Tuning an antibody Fv against an Lrp/AsnC family transcriptional regulator

The starting design is an antibody Fv whose heavy and light chains both rest on the target, an Lrp/AsnC family transcriptional regulator from the TACK group.

Target: MLEAFIAVSVRPSSTTDLKRSFSANEKIKEVFYVTGEFDFLMKVEAANTFELAKIIEGLRSQEGVENTVTFIVLEKLK

Starting design: VH: EVQLVQSGAEVKKPGESLKISCKGSGYSFSRSSIGWVRQMPGKGLEWMGIIYNSDSVTRYSPSFQGQVTISADKSITTAYLQWSSLKASDTAMYYCARDLGGGPNQGSYWGQGTLVTVSS VL: DIVMTQTPLSSPVTLGQPASISCRSSQSLVYKNGNNYLSWLQQRPGQPPRLLIYKNKPADSGVPDRFSGSGAGTDFTLKISRVEAEDVGVYYCMQTLQYPLTFGGGTKVEIK

Here is the predicted structure of the unmutated complex.
Amino acid sequence: MLEAFIAVSVRPSSTTDLKRSFSANEKIKEVFYVTGEFDFLMKVEAANTFELAKIIEGLRSQEGVENTVTFIVLEKLK
Amino acid sequence: EVQLVQSGAEVKKPGESLKISCKGSGYSFSRSSIGWVRQMPGKGLEWMGIIYNSDSVTRYSPSFQGQVTISADKSITTAYLQWSSLKASDTAMYYCARDLGGGPNQGSYWGQGTLVTVSS
Amino acid sequence: DIVMTQTPLSSPVTLGQPASISCRSSQSLVYKNGNNYLSWLQQRPGQPPRLLIYKNKPADSGVPDRFSGSGAGTDFTLKISRVEAEDVGVYYCMQTLQYPLTFGGGTKVEIK
Repeated sequence: MLEAFIAVSVRPSSTTDLKRSFSANEKIKEVFYVTGEFDFLMKVEAANTFELAKIIEGLRSQEGVENTVTFIVLEKLK
Repeated sequence: EVQLVQSGAEVKKPGESLKISCKGSGYSFSRSSIGWVRQMPGKGLEWMGIIYNSDSVTRYSPSFQGQVTISADKSITTAYLQWSSLKASDTAMYYCARDLGGGPNQGSYWGQGTLVTVSS
Repeated sequence: DIVMTQTPLSSPVTLGQPASISCRSSQSLVYKNGNNYLSWLQQRPGQPPRLLIYKNKPADSGVPDRFSGSGAGTDFTLKISRVEAEDVGVYYCMQTLQYPLTFGGGTKVEIK
């Protein structure tokens, strides 16, 4: 089981609808609307890297999603 | 390849109903959205609204709220633009588009247009 | 609604010469990330619009490098460094900062 964090930037006009879409997406365990360079930070779990790649492709195909950056968890320290 | 194929041209009379279609292929339709744009003869572009195909939530430009209905059937990857009672002023070219505002290295994808002519 | 105003309405140009199209918005198009949410579309005669420029950058690798966007805040420019015959058409600016999405009135580029 892989854990990953995904930072997502979006087109501003799409923000409200993407909040709705991300909140309803069962593949996303936690999602936060954040300050700074990115608009959303989310935690996902996947059985393997292929499943993780499908989750990322799904996010990138949504209207208004501009960029994603993925951080695969190597070790949980706390 | 991403393609949006619209239904053919329509010649109608005032008061008639009409439903035109936009069929998407080559991508995950259910995860995307379809926007609609009007272009009146000799005029510029007007954003009419958008539908999010996954949950059918729609947003309309104030100018078109209550004037048209945007819908989608994701089982056949098709979005619709619909009038209950056409007016002569509805004569225009109508485009559907995916990613109308664009994104990095994505471009936007447009249908070929549907010409609607409403005249007595 | 954000009003988008384009000038000129028509831009007749000689082949191989530059063209420049101006777009102004009624309010700033800058978002919290520092980006300006302004796009440029090209509509060739008889064709649907095509996205050329997104956030002052080419929308994809198929956009010729003679097209460039610049500007910030409320003032934006589309430049064509050397106009070719295939560049004839109408160019629209569009803001994507907020709904409703709004377009400029268009600028017709034609060969004189």

All structures and outcomes here are computed by a structure prediction model rather than measured, and real binding may differ. Numbering is sequential along each chain. Binder residues are marked heavy or light, and all others belong to the target.

Heavy Y52 and heavy R59 engage target D17, heavy D55 pairs with R20, and heavy S33, I50 and D99 gather around target E63. Light Y31, Y37 and L97 cover target P12, while light K32 and light K55 form salt bridges with D39 and E66, respectively.

Q: What happens with heavy S to G at position 33 and heavy D to S at position 99?

A: The pair is predicted to be helpful and becomes the working design. Both old residues hydrogen bond to E63, but heavy D99 also puts a negative charge beside that glutamate. The replacements only graze it, and heavy R31 gains a backbone hydrogen bond with it. Less repulsion or more room may explain the gain.

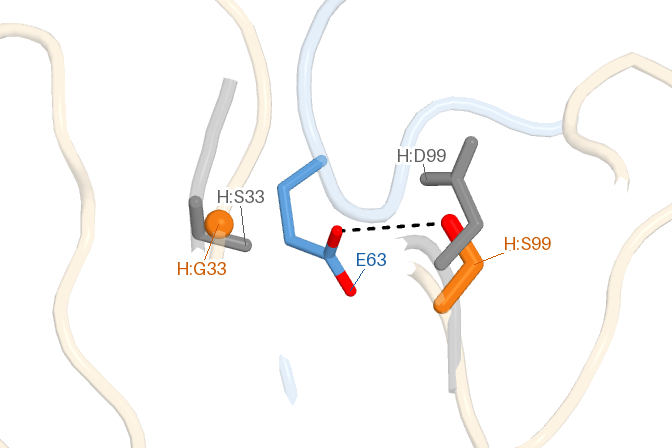
Heavy S to G at position 33 and D to S at position 99 near target E63, with old side chains gray, new ones orange and target residues blue. Each close-up shows one of several predicted models, with close polar atoms joined by dashes; some don't hold up in repeat predictions, and the text doesn't count them.

Q: How does the design fare with light Y to R at position 31 and light Y to E at position 37?

A: It is far less likely to bind, by the model, and is set aside. Both tyrosines lie against P12, with light Y31 hydrogen bonding to target Y33 and light Y37 to E66. The variant cannot be placed reliably, so its contacts are unknown. Charged side chains are probably poor replacements for rings around a proline.

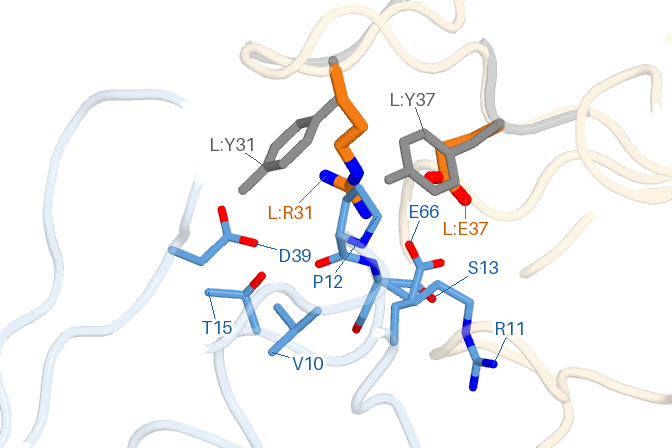
Light Y to R at position 31 and Y to E at position 37, laid onto the earlier pose beside target R11, P12, D39 and E66.

Q: What about heavy S to Y at position 99 with light Y to I at position 37?

A: This is predicted to be neutral, and the working design stays. Heavy Y99 leans on E63 and hydrogen bonds to the S61 backbone. Light I37 still covers P12 but gives up R11 and E66. Gains and losses may cancel.

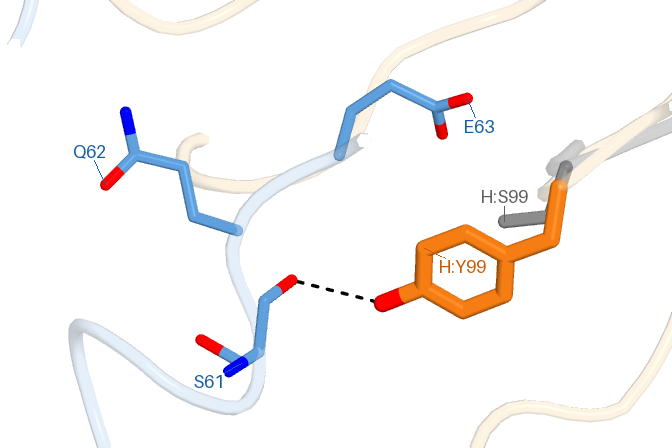
Heavy S to Y at position 99, with target S61, Q62 and E63.

Q: What follows from heavy Y to I at position 52 and heavy D to Y at position 55?

A: The substitutions are predicted to be harmful and are dropped. In CDR-H2, heavy I52 keeps contact with E63 but loses the tyrosine's hydrogen bond to D17. Heavy Y55 trades the R20 salt bridge for contact with S21. Packing alone seems a poor exchange on this charged helix.

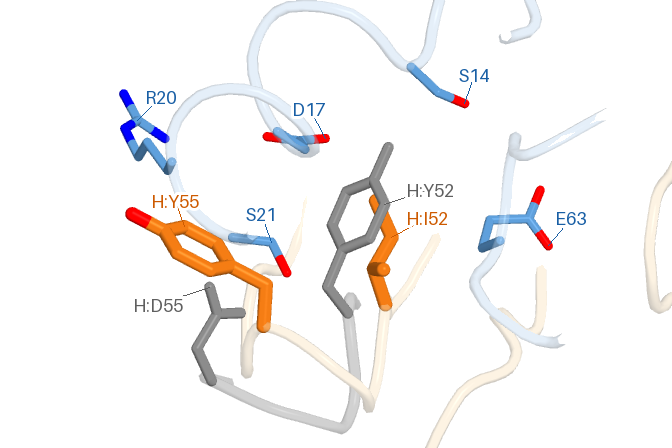
Heavy Y to I at position 52 and D to Y at position 55, with target D17, R20, S21 and E63.

Q: And heavy Y to Q at position 52, again with heavy D to Y at position 55?

A: This design is also less likely to bind than the working design, by the model. Heavy Q52 reaches D17 and E63 without the hydrogen bond, and heavy Y55 rests on A24. Both discarded pairs lose the same bonds to D17 and R20, though neither shows which matters more.

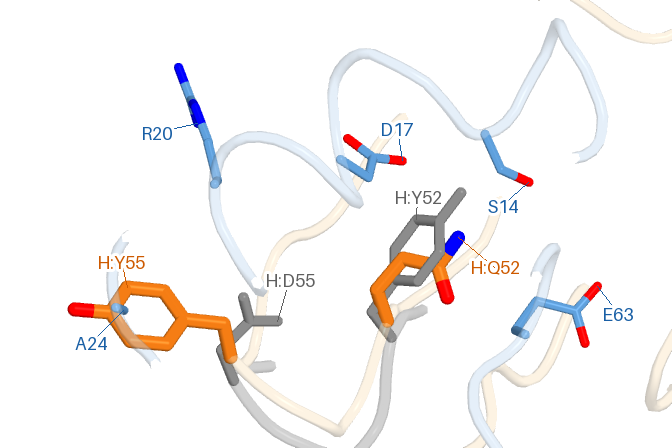
Heavy Y to Q at position 52 and D to Y at position 55, with target D17, R20, A24 and E63.

Q: What does heavy S to I at position 32 do alone?

A: It is predicted to be deleterious, so serine stays. Either residue only brushes S61 and E63, but neighbouring heavy R31 loses its backbone hydrogen bond with E63. The bulkier, branched side chain may shift CDR-H1.

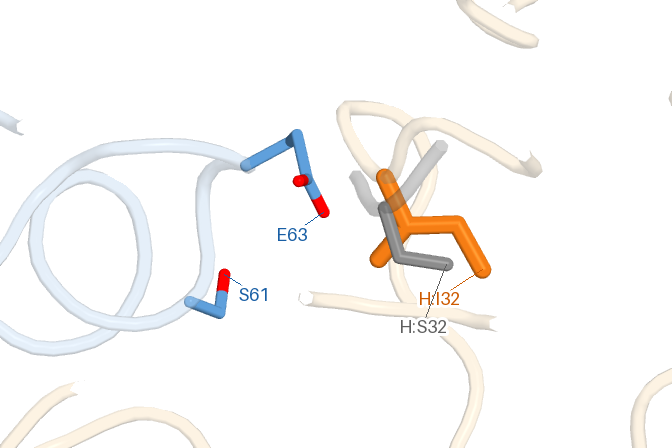
Heavy S to I at position 32, with target S61 and E63.

Q: How about heavy S to T at position 99?

A: The substitution is predicted to be harmless, but brings no gain and is not kept. Threonine, like serine, makes only glancing contact. Heavy G102 loses its backbone hydrogen bond to R11, apparently at little cost.

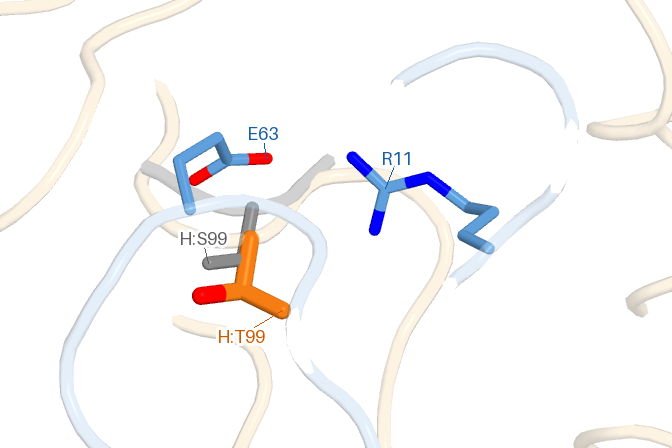
Heavy S to T at position 99, with target R11 and E63.

Q: What comes of heavy R to L at position 59 and heavy Q to S at position 106?

A: The combination is predicted to be harmful and is set aside. Heavy R59 forms a salt bridge with D17, despite lying near positive R20, and heavy Q106 hydrogen bonds to the Q62 backbone. The variant's placement is uncertain, but leucine cannot form a salt bridge and serine may be too short to reach.

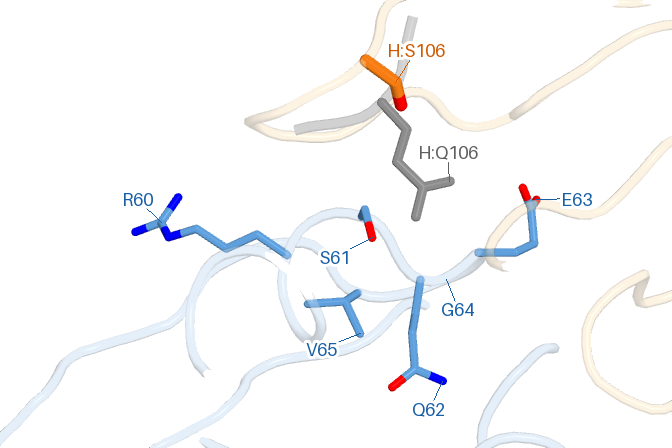
Heavy Q to S at position 106, with target R60 through V65.

Q: What is the effect of heavy R to N at position 31 with light L to Y at position 101?

A: By the model, this design is more likely to bind, and both substitutions carry forward. Heavy N31 leaves G58, settles against S61 and Q62, and hydrogen bonds to S61 while keeping the backbone bond with E63. Light Y101 hydrogen bonds to S13, which leucine hardly reached. Each gives a target serine a polar partner, so either could contribute.

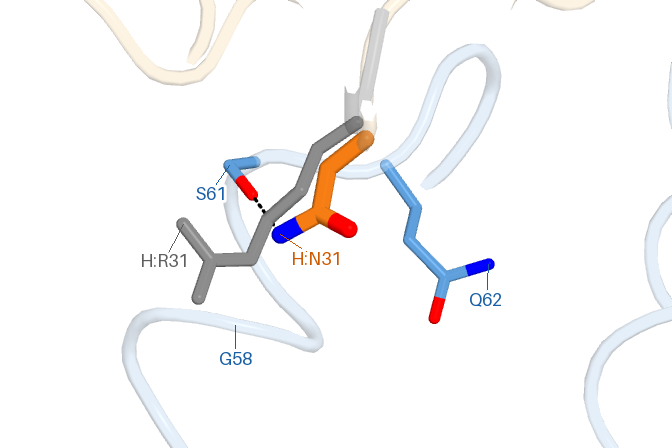
Heavy R to N at position 31, with target G58, S61 and Q62.

Q: What if heavy G to R at position 33 joins light Y to Q at position 99?

A: The pair is predicted to be deleterious and is dropped. Heavy R33 hydrogen bonds to the E63 backbone, but heavy N31 loses its bonds to S61 and E63. Light Q99 largely gives up the ring's contact with S13. The long arginine may displace more than it adds.

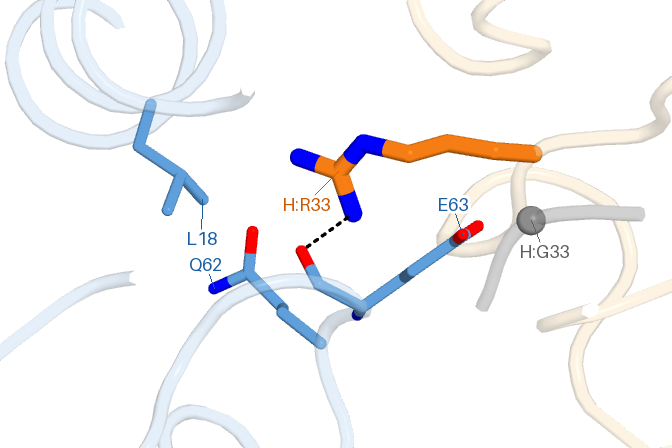
Heavy G to R at position 33, with target L18, Q62 and E63.

Q: How do heavy N to R at position 31 and heavy N to R at position 105 fare?

A: Together they are predicted to be harmful, so both asparagines stay. Heavy R31 hydrogen bonds to the G58 backbone in place of S61. Heavy R105 reaches the E66 backbone but brings positive charge beside R60, where asparagine lay uncharged. Repulsion, the lost S61 bond or both may be responsible.

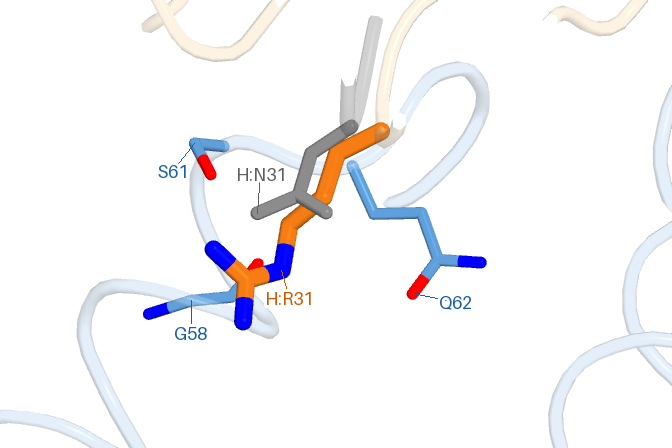
Heavy N to R at position 31, with target G58, S61 and Q62.

Q: What does light Y to A at position 101 do?

A: It is predicted to be neutral, and the working design keeps tyrosine. Alanine loses the contact and hydrogen bond with S13, which therefore seem dispensable. This suggests that heavy N31 supplied most of the gain when it arrived with light Y101.

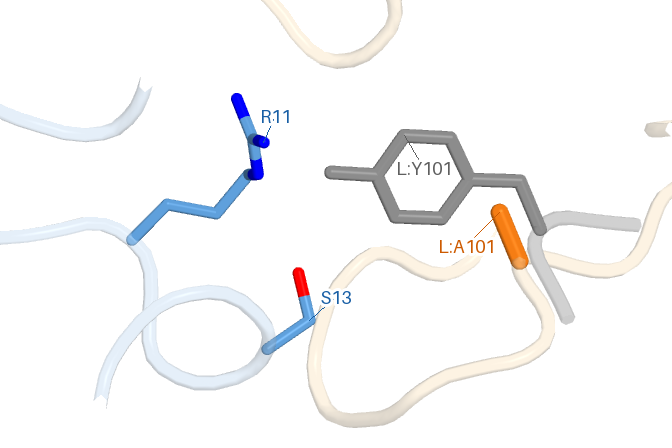
Light Y to A at position 101, with target R11 and S13.

Q: What about light Y to F at position 99 with light Y to R at position 101?

A: This is predicted to be strongly deleterious and is discarded. Light F99 scarcely meets S13, and light R101 exchanges S13 for a salt bridge with E63, close to positive R11. Since alanine is tolerated there, arginine's charge or shape is a plausible cause, although the hydroxyl lost at light position 99 may also matter.

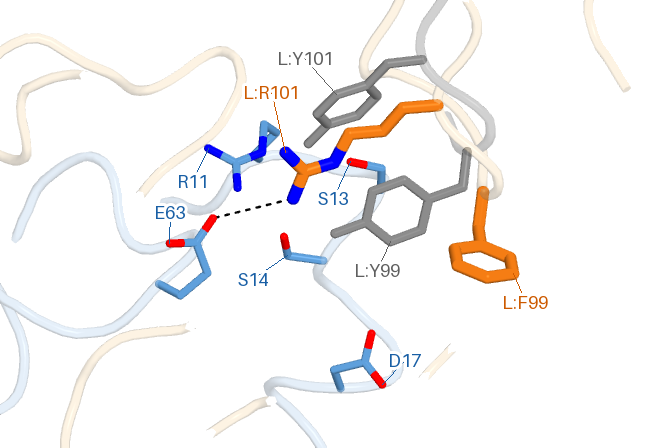
Light Y to F at position 99 and Y to R at position 101, with target R11, S13 and E63.

Q: What results from heavy S to I at position 54?

A: The substitution is predicted to be highly beneficial and enters the working design. Serine has no lasting target contact, whereas isoleucine lies against Q62, and nearby heavy Y52 gains contact with S14. The nonpolar side chain probably fills unused space along the glutamine's carbon chain.

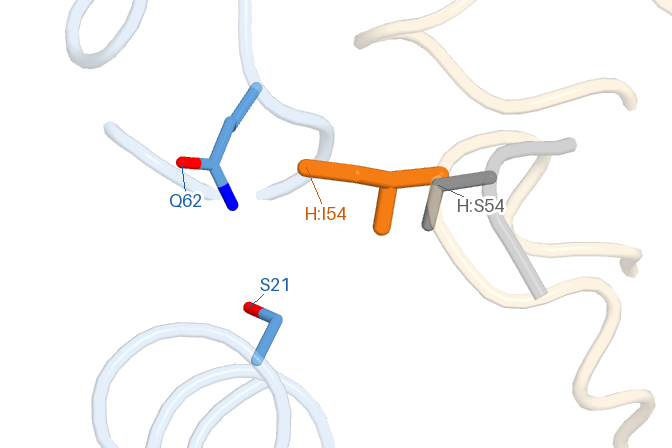
Heavy S to I at position 54, with target S21 and Q62.

Q: What happens with light N to L at position 33 and light K to N at position 55?

A: The pair is predicted to be helpful, and both are kept. Neither new residue steadily contacts the target, and the light K55 salt bridge with E66 disappears. Light K32 now hydrogen bonds to the backbone of G36 and F38 instead of V34. CDR-L1 may settle differently, but the contacts do not clearly explain the gain.

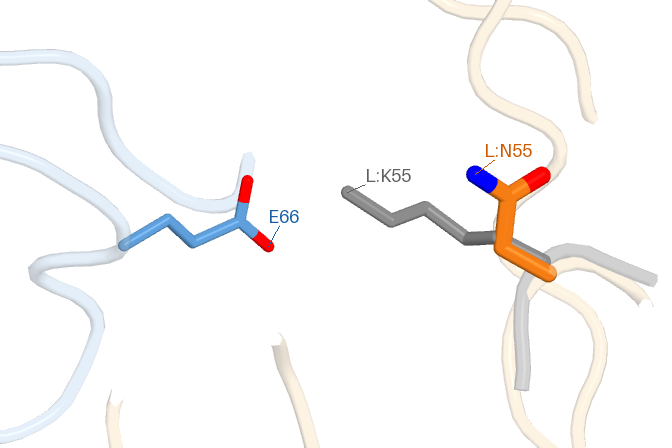
Light K to N at position 55, with target E66.

Q: How does the design respond to heavy N to D at position 31 and light Y to A at position 31?

A: The model makes it far less likely to bind, and the working design stands. Heavy D31 leaves S61, Q62 and E63 for G58 and a salt bridge with K27, while heavy I54 slips off Q62. Light A31 loses the tyrosine's hydrogen bond to D39 and most contact with P12. The binder appears to shift, and either substitution could be the cause.

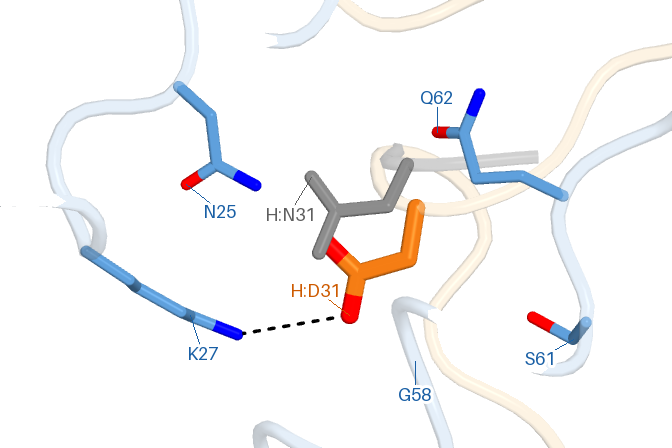
Heavy N to D at position 31, with the old binder laid onto the new pose near target K27, G58, S61 and Q62.

The best design overall carries heavy N31, G33, I54 and S99 with light L33, N55 and Y101. By the model, it is far more likely to bind than the start, and its interface is confidently predicted.

Final design: VH: EVQLVQSGAEVKKPGESLKISCKGSGYSFSNSGIGWVRQMPGKGLEWMGIIYNIDSVTRYSPSFQGQVTISADKSITTAYLQWSSLKASDTAMYYCARSLGGGPNQGSYWGQGTLVTVSS VL: DIVMTQTPLSSPVTLGQPASISCRSSQSLVYKLGNNYLSWLQQRPGQPPRLLIYNNKPADSGVPDRFSGSGAGTDFTLKISRVEAEDVGVYYCMQTLQYPYTFGGGTKVEIK

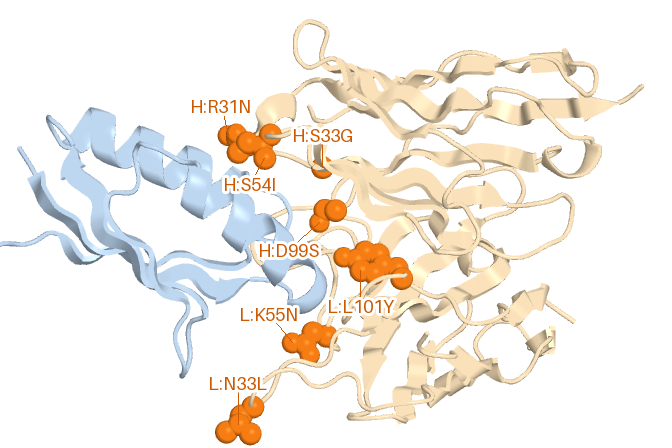
The whole final complex, with the target pale blue, the binder pale orange and side chains that differ from the start as orange spheres.

On the heavy chain, the predictions favor uncharged side chains facing target R60 through E63: asparagine at positions 31 and 105, small residues at 32 and 33, and, most clearly, isoleucine at 54. Heavy position 99 accepts serine or threonine. Target D17 and R20 appear to want the hydrogen bonding and complementary charges of heavy Y52, D55 and R59.

On the light chain, they favor tyrosine at positions 31 and 99 against target P12 and S13, and a ring or other nonpolar group at light position 37. Light position 101 tolerates alanine, and light position 55 needs no salt bridge. Many of these preferences rest on paired substitutions and remain inferences. The predictions argue against crowding CDR-H1, stripping the cover from P12, placing like charges beside R11, R60 or E63, and trading established contacts for a new salt bridge.